Editing an antibody Fv against a rhodanese domain-containing protein

The starting design is an antibody Fv that sits against a rhodanese domain-containing protein from Hymenochaetaceae, using loops from both VH and VL. All structures and binding effects described here come from computation, not measurement.

Target: MPASEINLRLTVRLVSQATISVMSDQTPSTTPSWSAGLPEPKSTPSEIKPEKLAEFIKTGSAQVGKDYLVVDVRRTDFEDYAIPGAINLPAHSFYATREGVVALLKNVRIVIFHCQSCGKLASRGRQIAAHYQDTLNEKGVATSGAFYLEGGIKEISKLMLICTNNT

Starting design: VH: EVQLQQSGPVLVKPGASVKMSCKASGYSFIFSRMNWVKQSRGKSLEWLGLIKLSNGETTYNQKFRGKATLTVDKSSSTAYMELNSLTSEDSAVYYCARLELEQRDVQYWGQGTLVTVSA VL: DIVMTQSHKFMSTSVGDRVSITCKASQDVNIYVAWFQQKPGQSPKLLIYSASNRFTGVPDRFTGSGSGTDFTFTISSVQAEDLAVYYCQQVAYTPLTFGAGTKLELK

The two are predicted to dock like this:
């Protein structure tokens, strides 16, 4: 590659990291953890069982975007399927955009974060839910709360039809 | 029907601590938060904080940090508030309340616990 | 902290009169205002939530309106049993904050 193209790619990466955090690593990254360089979240978000979320979706007992919203934090493992009504906010970019996300979602009572399986304490879904809740707490927002989906999309897909490219 | 039953009135000496209870019944709740509110005689209401009933996570009013401690026993659906280092300024009625933020749920107030601090 | 200001500490009225109580928030709280009634020796009772929704079992004479910073609670025809203190409360931001209360009295 010409040196000018390499410099352009590095410059765009560095500017993007600088607009988000001056403490970000400025060098081209190897494949670090999605959370490398981020502060540890303080909140412990509540778990929602897949059966309860399936109930919201199947019965229409709660309105998407008003009562609840599912936030899918998958990036490279986001295939051609999603939970009905979900939005996708990849974990790698969530922290940098968290204040904008809170400003947008502050009137959504139940914000449910998930990843593929969400089984571990360090899972993307659980960690991103904690960052959302921390931001709510920092801003004093009382009208929204963070949750993470037990078992991720894998478990809820066993209980209900999820959206695919075909449906 | 949702019901919040609080523990009875207490008379305590300055410097002591008191722990009061709030038992929730008639409602199954994954999303519920229990709020605590102070009402001094002839005065307005002050929010002390809340606790998530599902996991015990708390949010305190800055004014009451170090004064109040909120806990929950999930198996009995009972929330607790402990007030420490009591003074006459702590004499009040203390309410537990579910304040609106739940789907299809609205505010419910307990009957209040009267705390009297007297020498 | 968001200050909730009720314009009157006391209001004198007669049975059958229309009474309106206003509440002003120091910043935008959307529709997240509740109104509740408290009689002497009793706990607060919810009347209105989300600015304008009557709680179950609340008589039609009680209404609420407003959004943003300006909220109004109205009793269309006061009854003797409506003599109480009325509070507004915002539930949009922590710390949750209350108005100072408006005591409704008979002339």
């Amino acid at each position: 590659m010409p040196a000018s193209e390499i410099n352009l790619r590095l410059t765009v990466r560095l500017v993007s990291q600088a607009t988000i955090s001056v403490m970000s690593d400025q060098t081209p990254s190897t494949t670090p953890s999605w959370s490398a360089g981020l502060p540890e979240p303080k909140s412990t978000p509540s778990e929602i069982k897949p059966e309860k979320l399936a109930e919201f979706i199947k019965t229409g007992s709660a309105q998407v975007g008003k009562d609840y919203l599912v936030v899918d934090v998958r990036r490279t493992d986001f295939e051609d399927y999603a939970i009905p009504g979900a939005i996708n906010l990849p974990a790698h970019s969530f922290y940098a955009t968290r204040e904008g996300v809170v400003a947008l979602l502050k009137n959504v009572r139940i914000v449910i974060f998930h990843c593929q399986s969400c089984g571990k304490l360090a899972s993307r879904g659980r960690q991103i839910a904690a960052h959302y809740q921390d931001t709510l707490n920092e801003k004093g927002v009382a009208t929204s709360g963070a949750f993470y989906l037990e078992g991720g999309i894998k478990e809820i897909s066993k209980l209900m039809l999820i959206c695919t490219n075909n449906t | 029907e949702v019901q919040l039953q609080q523990s009875g009135p207490v008379l305590v000496k300055p410097g002591a601590s008191v722990k009061m209870s709030c038992k929730a019944s008639g409602y199954s709740f994954i999303f519920s938060r229990m709020n605590w509110v102070k009402q001094s005689r002839g005065k307005s209401l002050e929010w002390l904080g809340l606790i998530k009933l599902s996991n015990g996570e708390t949010t305190y009013n800055q004014k009451f940090r170090g004064k109040a401690t909120l806990t929950v026993d999930k198996s009995s659906s009972t929330a607790y508030m402990e007030l420490n280092s009591l003074t006459s300024e702590d004499s009040a009625v203390y309410y537990c309340a579910r304040l609106e933020l739940e789907q299809r749920d609205v505010q419910y107030w307990g009957q209040g616990t009267l705390v009297t601090v007297s020498a | 902290d968001i200050v909730m200001t009720q314009s009157h500490k006391f209001m004198s009225t007669s049975v059958g009169d229309r009474v309106s109580i206003t509440c002003k928030a120091s910043q935008d709280v959307n529709i997240y205002v509740a109104w509740f009634q408290q009689k002497p020796g009793q706990s607060p009772k919810l009347l209105i939530y989300s600015a304008s929704n009557r709680f179950t079992g609340v008589p039609d004479r009680f209404t609420g309106s407003g959004s943003g910073t300006d909220f109004t609670f109205t009793i269309s025809s006061v009854q003797a049993e409506d003599l109480a203190v009325y509070y507004c409360q915002q539930v949009a931001y922590t710390p949750l904050t209350f108005g100072a209360g408006t005591k409704l009295e008979l002339k």

Numbering runs sequentially along each chain, and binder residues carry a VH or VL label. VH Phe31 rests in a largely hydrophobic patch formed by target Ile48, Lys52, Phe56, Ile110 and Phe147. In CDR-H2, VH Lys52 hydrogen-bonds to target Gln133, while VH Ser54, Asn55 and Glu57 hold the target loop from Ser43 to Ser46. CDR-H3 lies against target Arg109 and Thr143, VL Tyr32 meets target Asn107, and CDR-L3 pairs with the backbone of target Gly140 and Ala142. Each step edits the best design so far, called the template.

The first step swaps VH Ser28 to Asp, which seems to help predicted binding. The serine, in CDR-H1, has no stable partner, whereas the aspartate forms a salt bridge with target Lys52. Pairing that charge at the rim of the hydrophobic patch is the likely benefit. Elsewhere, VH Asp105 gains a salt bridge to target Arg109, and VH Glu57 loses its packing against target Thr44. This variant becomes the template.

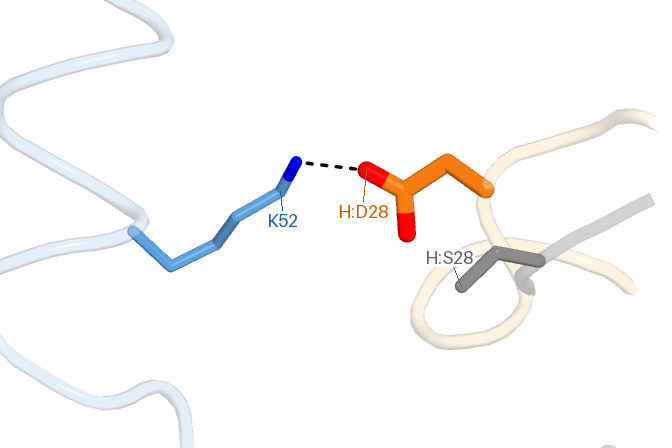
VH Ser28 to Asp beside target Lys52, with the old side chain gray, the new one orange and the target blue. Only one of the repeated predictions is pictured each time, with dashes for its possible hydrogen bonds; the text follows the consensus of the predictions, so the two can differ.

The modelled outcome of VH Ser54 to Asn is essentially no change. The serine hydrogen-bonds to target Ser46, which the longer asparagine only grazes. That bond therefore appears dispensable, at least when another modest polar side chain fills the position. The template keeps serine.

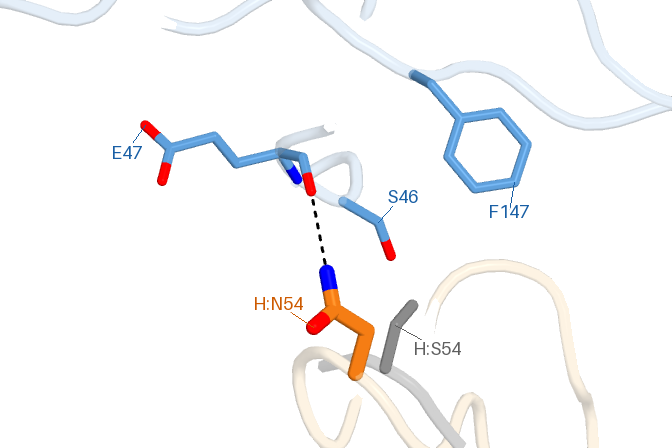
VH Ser54 to Asn, with target Ser46, Glu47 and Phe147.

For the variant combining VH Phe29 to Leu with VL Asn30 to Arg, predicted affinity improves. Neither side chain at VH position 29 engages the target steadily. In CDR-L1, the asparagine only brushes target Asn107, but the arginine hydrogen-bonds to target Asn107 and Thr143 and lies along target Lys106, despite their like charges. VH Ile30 also gains contact with target Phe147, while VH Asn55 loses packing against target Ser46 and VL Tyr93 loses its hydrogen bond to target Lys106. Arginine's reach is a plausible explanation, but neither swap is tested alone. Both enter the template.

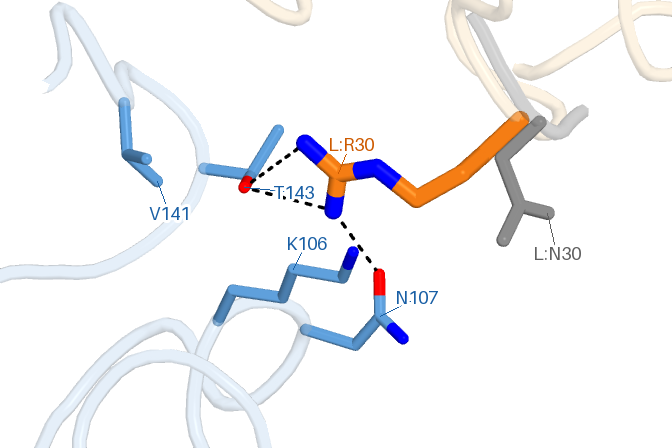
VL Asn30 to Arg, with target Lys106, Asn107, Val141 and Thr143.

With VH Ser54 to Arg and VL Arg30 to His together, the Fv is predicted to bind far worse. In the template, these positions bond to target Ser46 and to target Asn107 and Thr143, respectively. The variant cannot be placed reliably, so its contacts are unknown. Arginine may crowd the serine's site, and histidine may fall short of the partners that VL Arg30 reaches. Neither swap is kept.

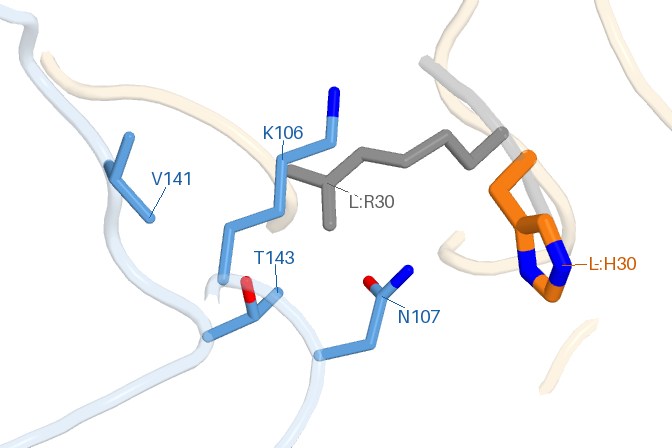
VL Arg30 to His, with target Lys106, Asn107, Val141 and Thr143.

With VH Glu57 to Ser and VL Tyr93 to Ala, the modelled binder appears to hold the target much less tightly. The glutamate lies against target Ser43 and Thr44 and bonds to the latter's backbone, while the tyrosine covers target Gly140 and Val141. No trustworthy arrangement emerges for the variant. Shortening both side chains probably strips contact from separate target loops, though the loss cannot be divided between them. The template stands.

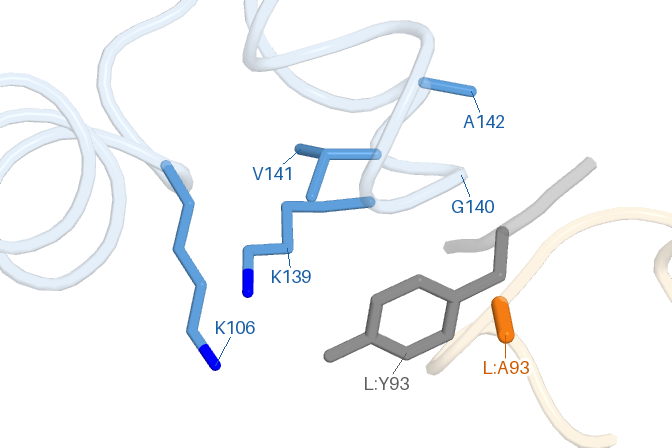
VL Tyr93 to Ala, with target Lys106 and the stretch from Lys139 to Ala142.

The prediction for VH Asn55 to Tyr is severely impaired binding. The asparagine hydrogen-bonds to target Ser46 and the backbone of target Thr44. Tyrosine instead spreads over target Pro45, Ser46 and Glu47, bonding to the Glu47 backbone. Nearby, VH Glu57 trades its bond to the target Thr44 backbone for one to target Ser43. The ring finds new surface, but apparently at the cost of a polar network that suits a compact amide. Asparagine stays.

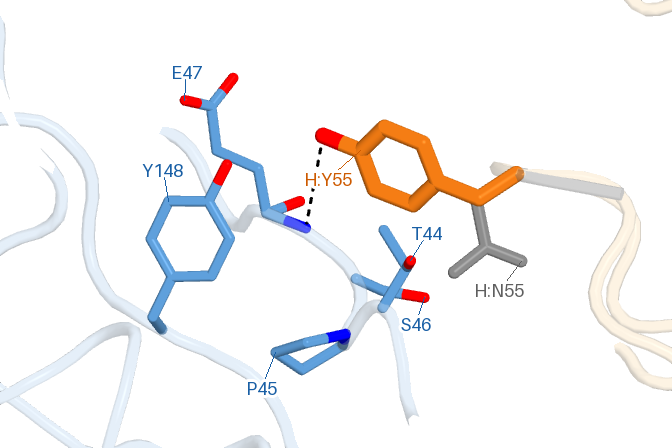
VH Asn55 to Tyr, with target Thr44, Pro45, Ser46, Glu47 and Tyr148.

Pairing VH Phe31 to Tyr with VH Leu101 to Asp seems to hurt predicted binding badly. In the template, the phenylalanine occupies the hydrophobic patch and the leucine leans on target Thr143. The variant's position on the target is uncertain. Burying a hydroxyl or a carboxylate without a partner is costly, so either swap could be responsible, and both are dropped.

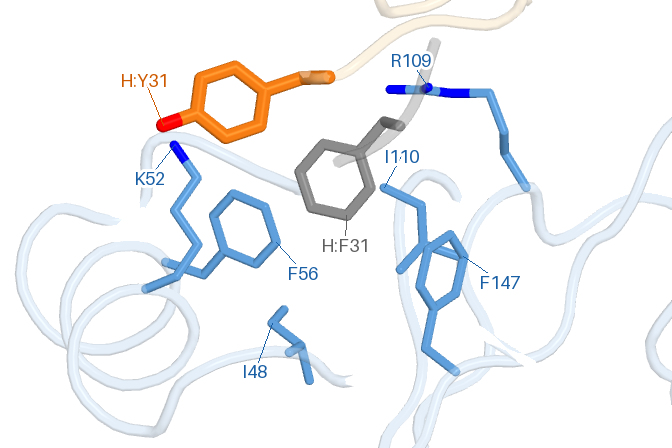
VH Phe31 to Tyr laid onto the template's pose, with target Ile48, Lys52, Phe56, Arg109, Ile110 and Phe147.

The computed outcome of VH Ser54 to Arg with VH Leu101 to Ile is a large loss. The original residues touch target Ser46 and Thr143, and there is no dependable structure to show what their replacements do. VH Arg54 has now appeared in two poor variants, which suggests a problem with its bulk or charge. It is never isolated, however, and isoleucine's branching near the backbone could also disturb CDR-H3. The template is unchanged.

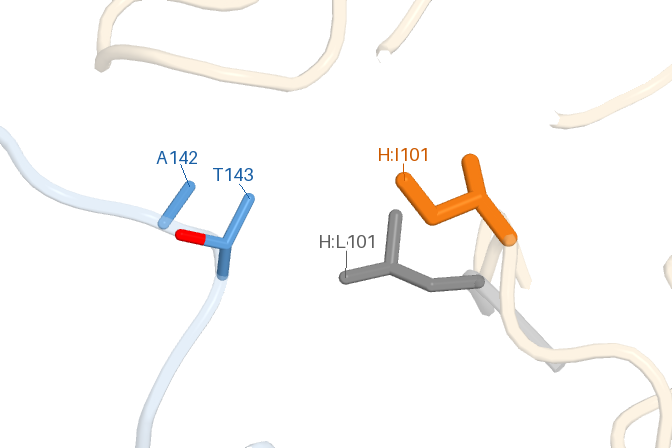
VH Leu101 to Ile laid onto the template's pose, with target Ala142 and Thr143.

For VH Lys52 to Ile, the interface is predicted to bind worse. Lysine's long, amine-tipped side chain hydrogen-bonds to target Gln133, while isoleucine has no such donor and merely skims target Ser46. VH Glu100 gains a salt bridge to target Arg109, and contact with target Ile48 passes from VH Phe31 to VH Ile30. These shifts apparently do not make up for the missing bond, so lysine remains.

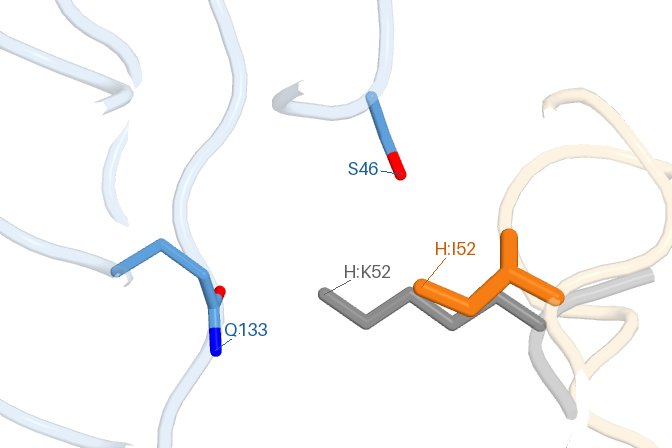
VH Lys52 to Ile, with target Ser46 and Gln133.

With VH Glu57 to Asp and VH Arg104 to Ile, the binder is expected to hold the target about as tightly as before. Aspartate gives up target Ser43 but preserves the packing and backbone hydrogen bond at target Thr44. The isoleucine settles against target Arg109, where the arginine had no lasting contact. A shorter acid seems tolerable, although the swaps could be offsetting each other. Neither is carried forward.

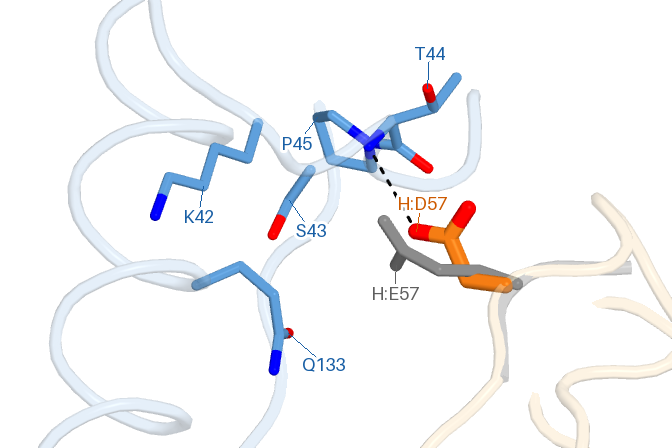
VH Glu57 to Asp, with target Lys42, Ser43, Thr44, Pro45 and Gln133.

For VH Asp105 to Thr, the model gives sharply impaired binding. In the current template this CDR-H3 aspartate has no steady target contact, whereas threonine touches target Thr143. VH Leu101 also gains contact with target Ser144 and Phe147. However, the salt bridge from VH Asp28 to target Lys52 disappears, as do hydrogen bonds from VH Asn55 to target Ser46 and from VL Arg30 to target Thr143. VH Arg104 ends up near the similarly charged target Arg109. The aspartate may balance local charge and help seat the whole Fv, and it is retained.

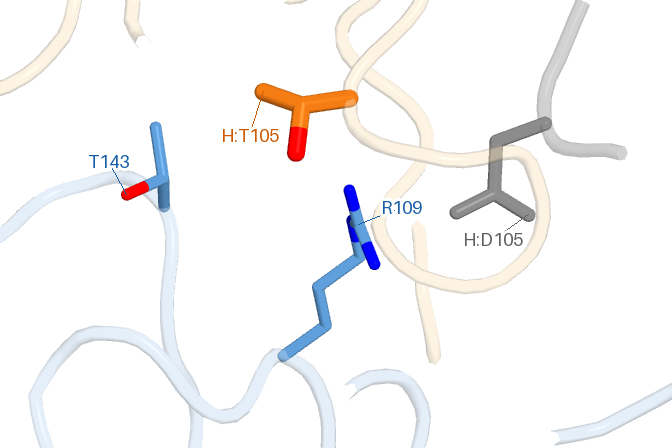
VH Asp105 to Thr, with the template laid onto the variant's pose beside target Arg109 and Thr143.

Swapping VH Asp28 to Arg seems to do great harm to predicted binding. It removes the acid that pairs with target Lys52, and no reliable complex is found. Repulsion between the arginine and that lysine is a reasonable inference, consistent with aspartate outperforming neutral serine here. The template keeps aspartate.

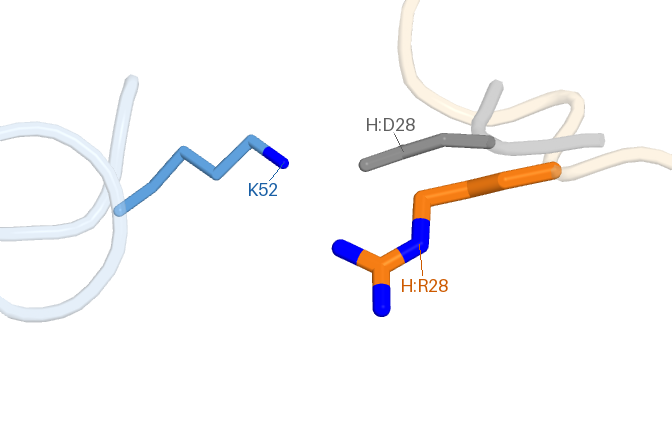
VH Asp28 to Arg laid onto the template's pose, with target Lys52.

The modelled result of VL Thr94 to Ser is a large loss of engagement. Both residues make the same backbone hydrogen bond with target Gly140. Serine also nestles against that glycine, and VH Ile30 gains contact with target Ile48. These contacts do not explain the loss. Threonine's branched side chain might help shape CDR-L3, and it stays in the template.

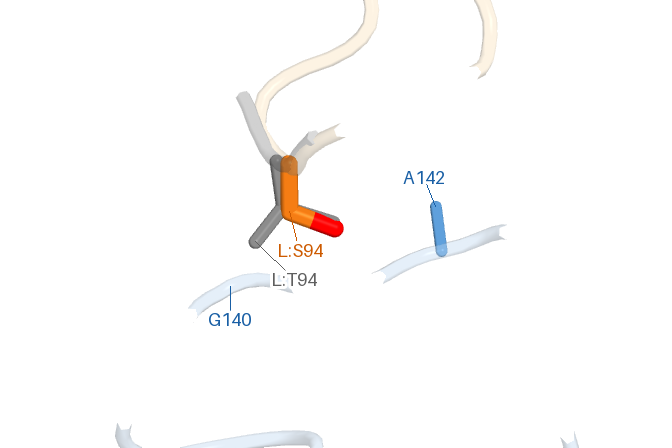
VL Thr94 to Ser, with target Gly140 and Ala142.

For VH Glu57 to Tyr, predicted affinity declines steeply. Tyrosine still lies against target Ser43 and Thr44 and adds hydrogen bonds to target Ser43 and Asn137, but it lacks the bond to the target Thr44 backbone. Aspartate kept that bond in a variant that held steady, which suggests that an acid at this spot matters more than added contacts nearby. Glutamate is retained.

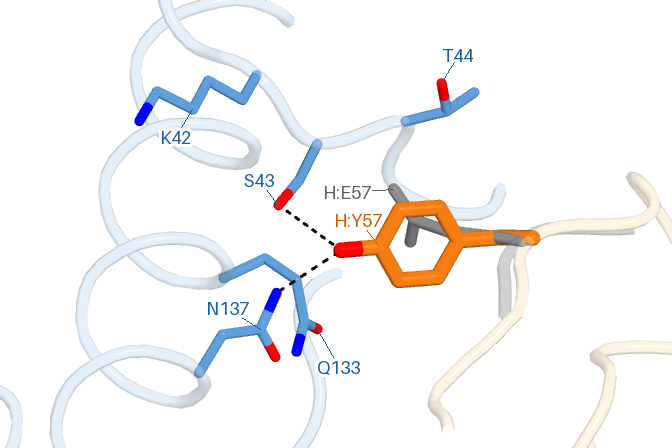
VH Glu57 to Tyr, with target Lys42, Ser43, Thr44, Gln133 and Asn137.

With VH Leu99 to Ile, the interface is predicted to bind better. Neither residue makes steady contact with the target, so the effect is probably indirect. VH Glu102 now forms a salt bridge with target Lys52 and rests against target Phe56, while VH Ile30 reaches target Ile48. Different branching at the base of CDR-H3 may steer the loop toward these partners. The swap joins the template.

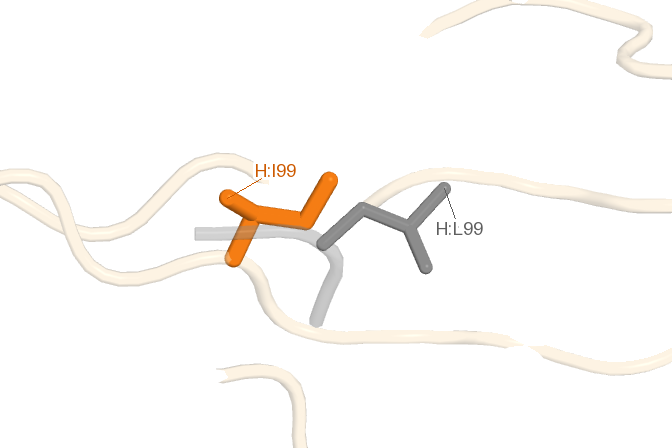
VH Leu99 to Ile, with no target residue near enough to be drawn.

The best design overall carries VH Ser28 to Asp, VH Phe29 to Leu, VH Leu99 to Ile and VL Asn30 to Arg. It is predicted to bind far better than the start, and its interface is modelled with confidence.

Final design: VH: EVQLQQSGPVLVKPGASVKMSCKASGYDLIFSRMNWVKQSRGKSLEWLGLIKLSNGETTYNQKFRGKATLTVDKSSSTAYMELNSLTSEDSAVYYCARIELEQRDVQYWGQGTLVTVSA VL: DIVMTQSHKFMSTSVGDRVSITCKASQDVRIYVAWFQQKPGQSPKLLIYSASNRFTGVPDRFTGSGSGTDFTFTISSVQAEDLAVYYCQQVAYTPLTFGAGTKLELK

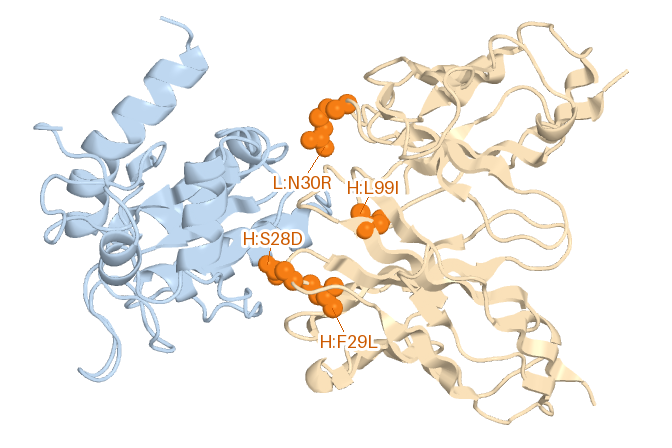
The final complex, with the target pale blue, the binder pale orange and the side chains that differ from the start as orange spheres.

For this target, the predictions favor hydrophobic side chains at VH Ile30, Phe31 and Leu101, covering the patch around target Ile48, Ile110 and Phe147. They favor complementary charges around it: in the final model, VH Asp28 and Glu102 pair with target Lys52, VH Asp105 with target Arg109, and the seemingly replaceable VH Arg104 with target Asp67. Isoleucine at VH position 99 appears to support this arrangement.

In CDR-H2, they favor lysine at VH position 52 for target Gln133, a small polar residue at VH position 54, and VH Asn55 plus an acid at VH position 57 for the target Thr44 backbone. VL Arg30 and Tyr32 supply hydrogen bonds to target Asn107, while VL Ala92, Tyr93 and Thr94 follow the target loop from Gly140 to Ala142.

The predictions argue against arginine at VH position 28, isoleucine at VH position 52, tyrosine at VH position 55 or 57, threonine at VH position 105 and serine at VL position 94. Arginine at VH position 54, added polarity at VH positions 31 and 101, and shortening VL Arg30 or Tyr93 are suspect only from paired swaps. New contacts are most promising when they leave the existing polar network in place.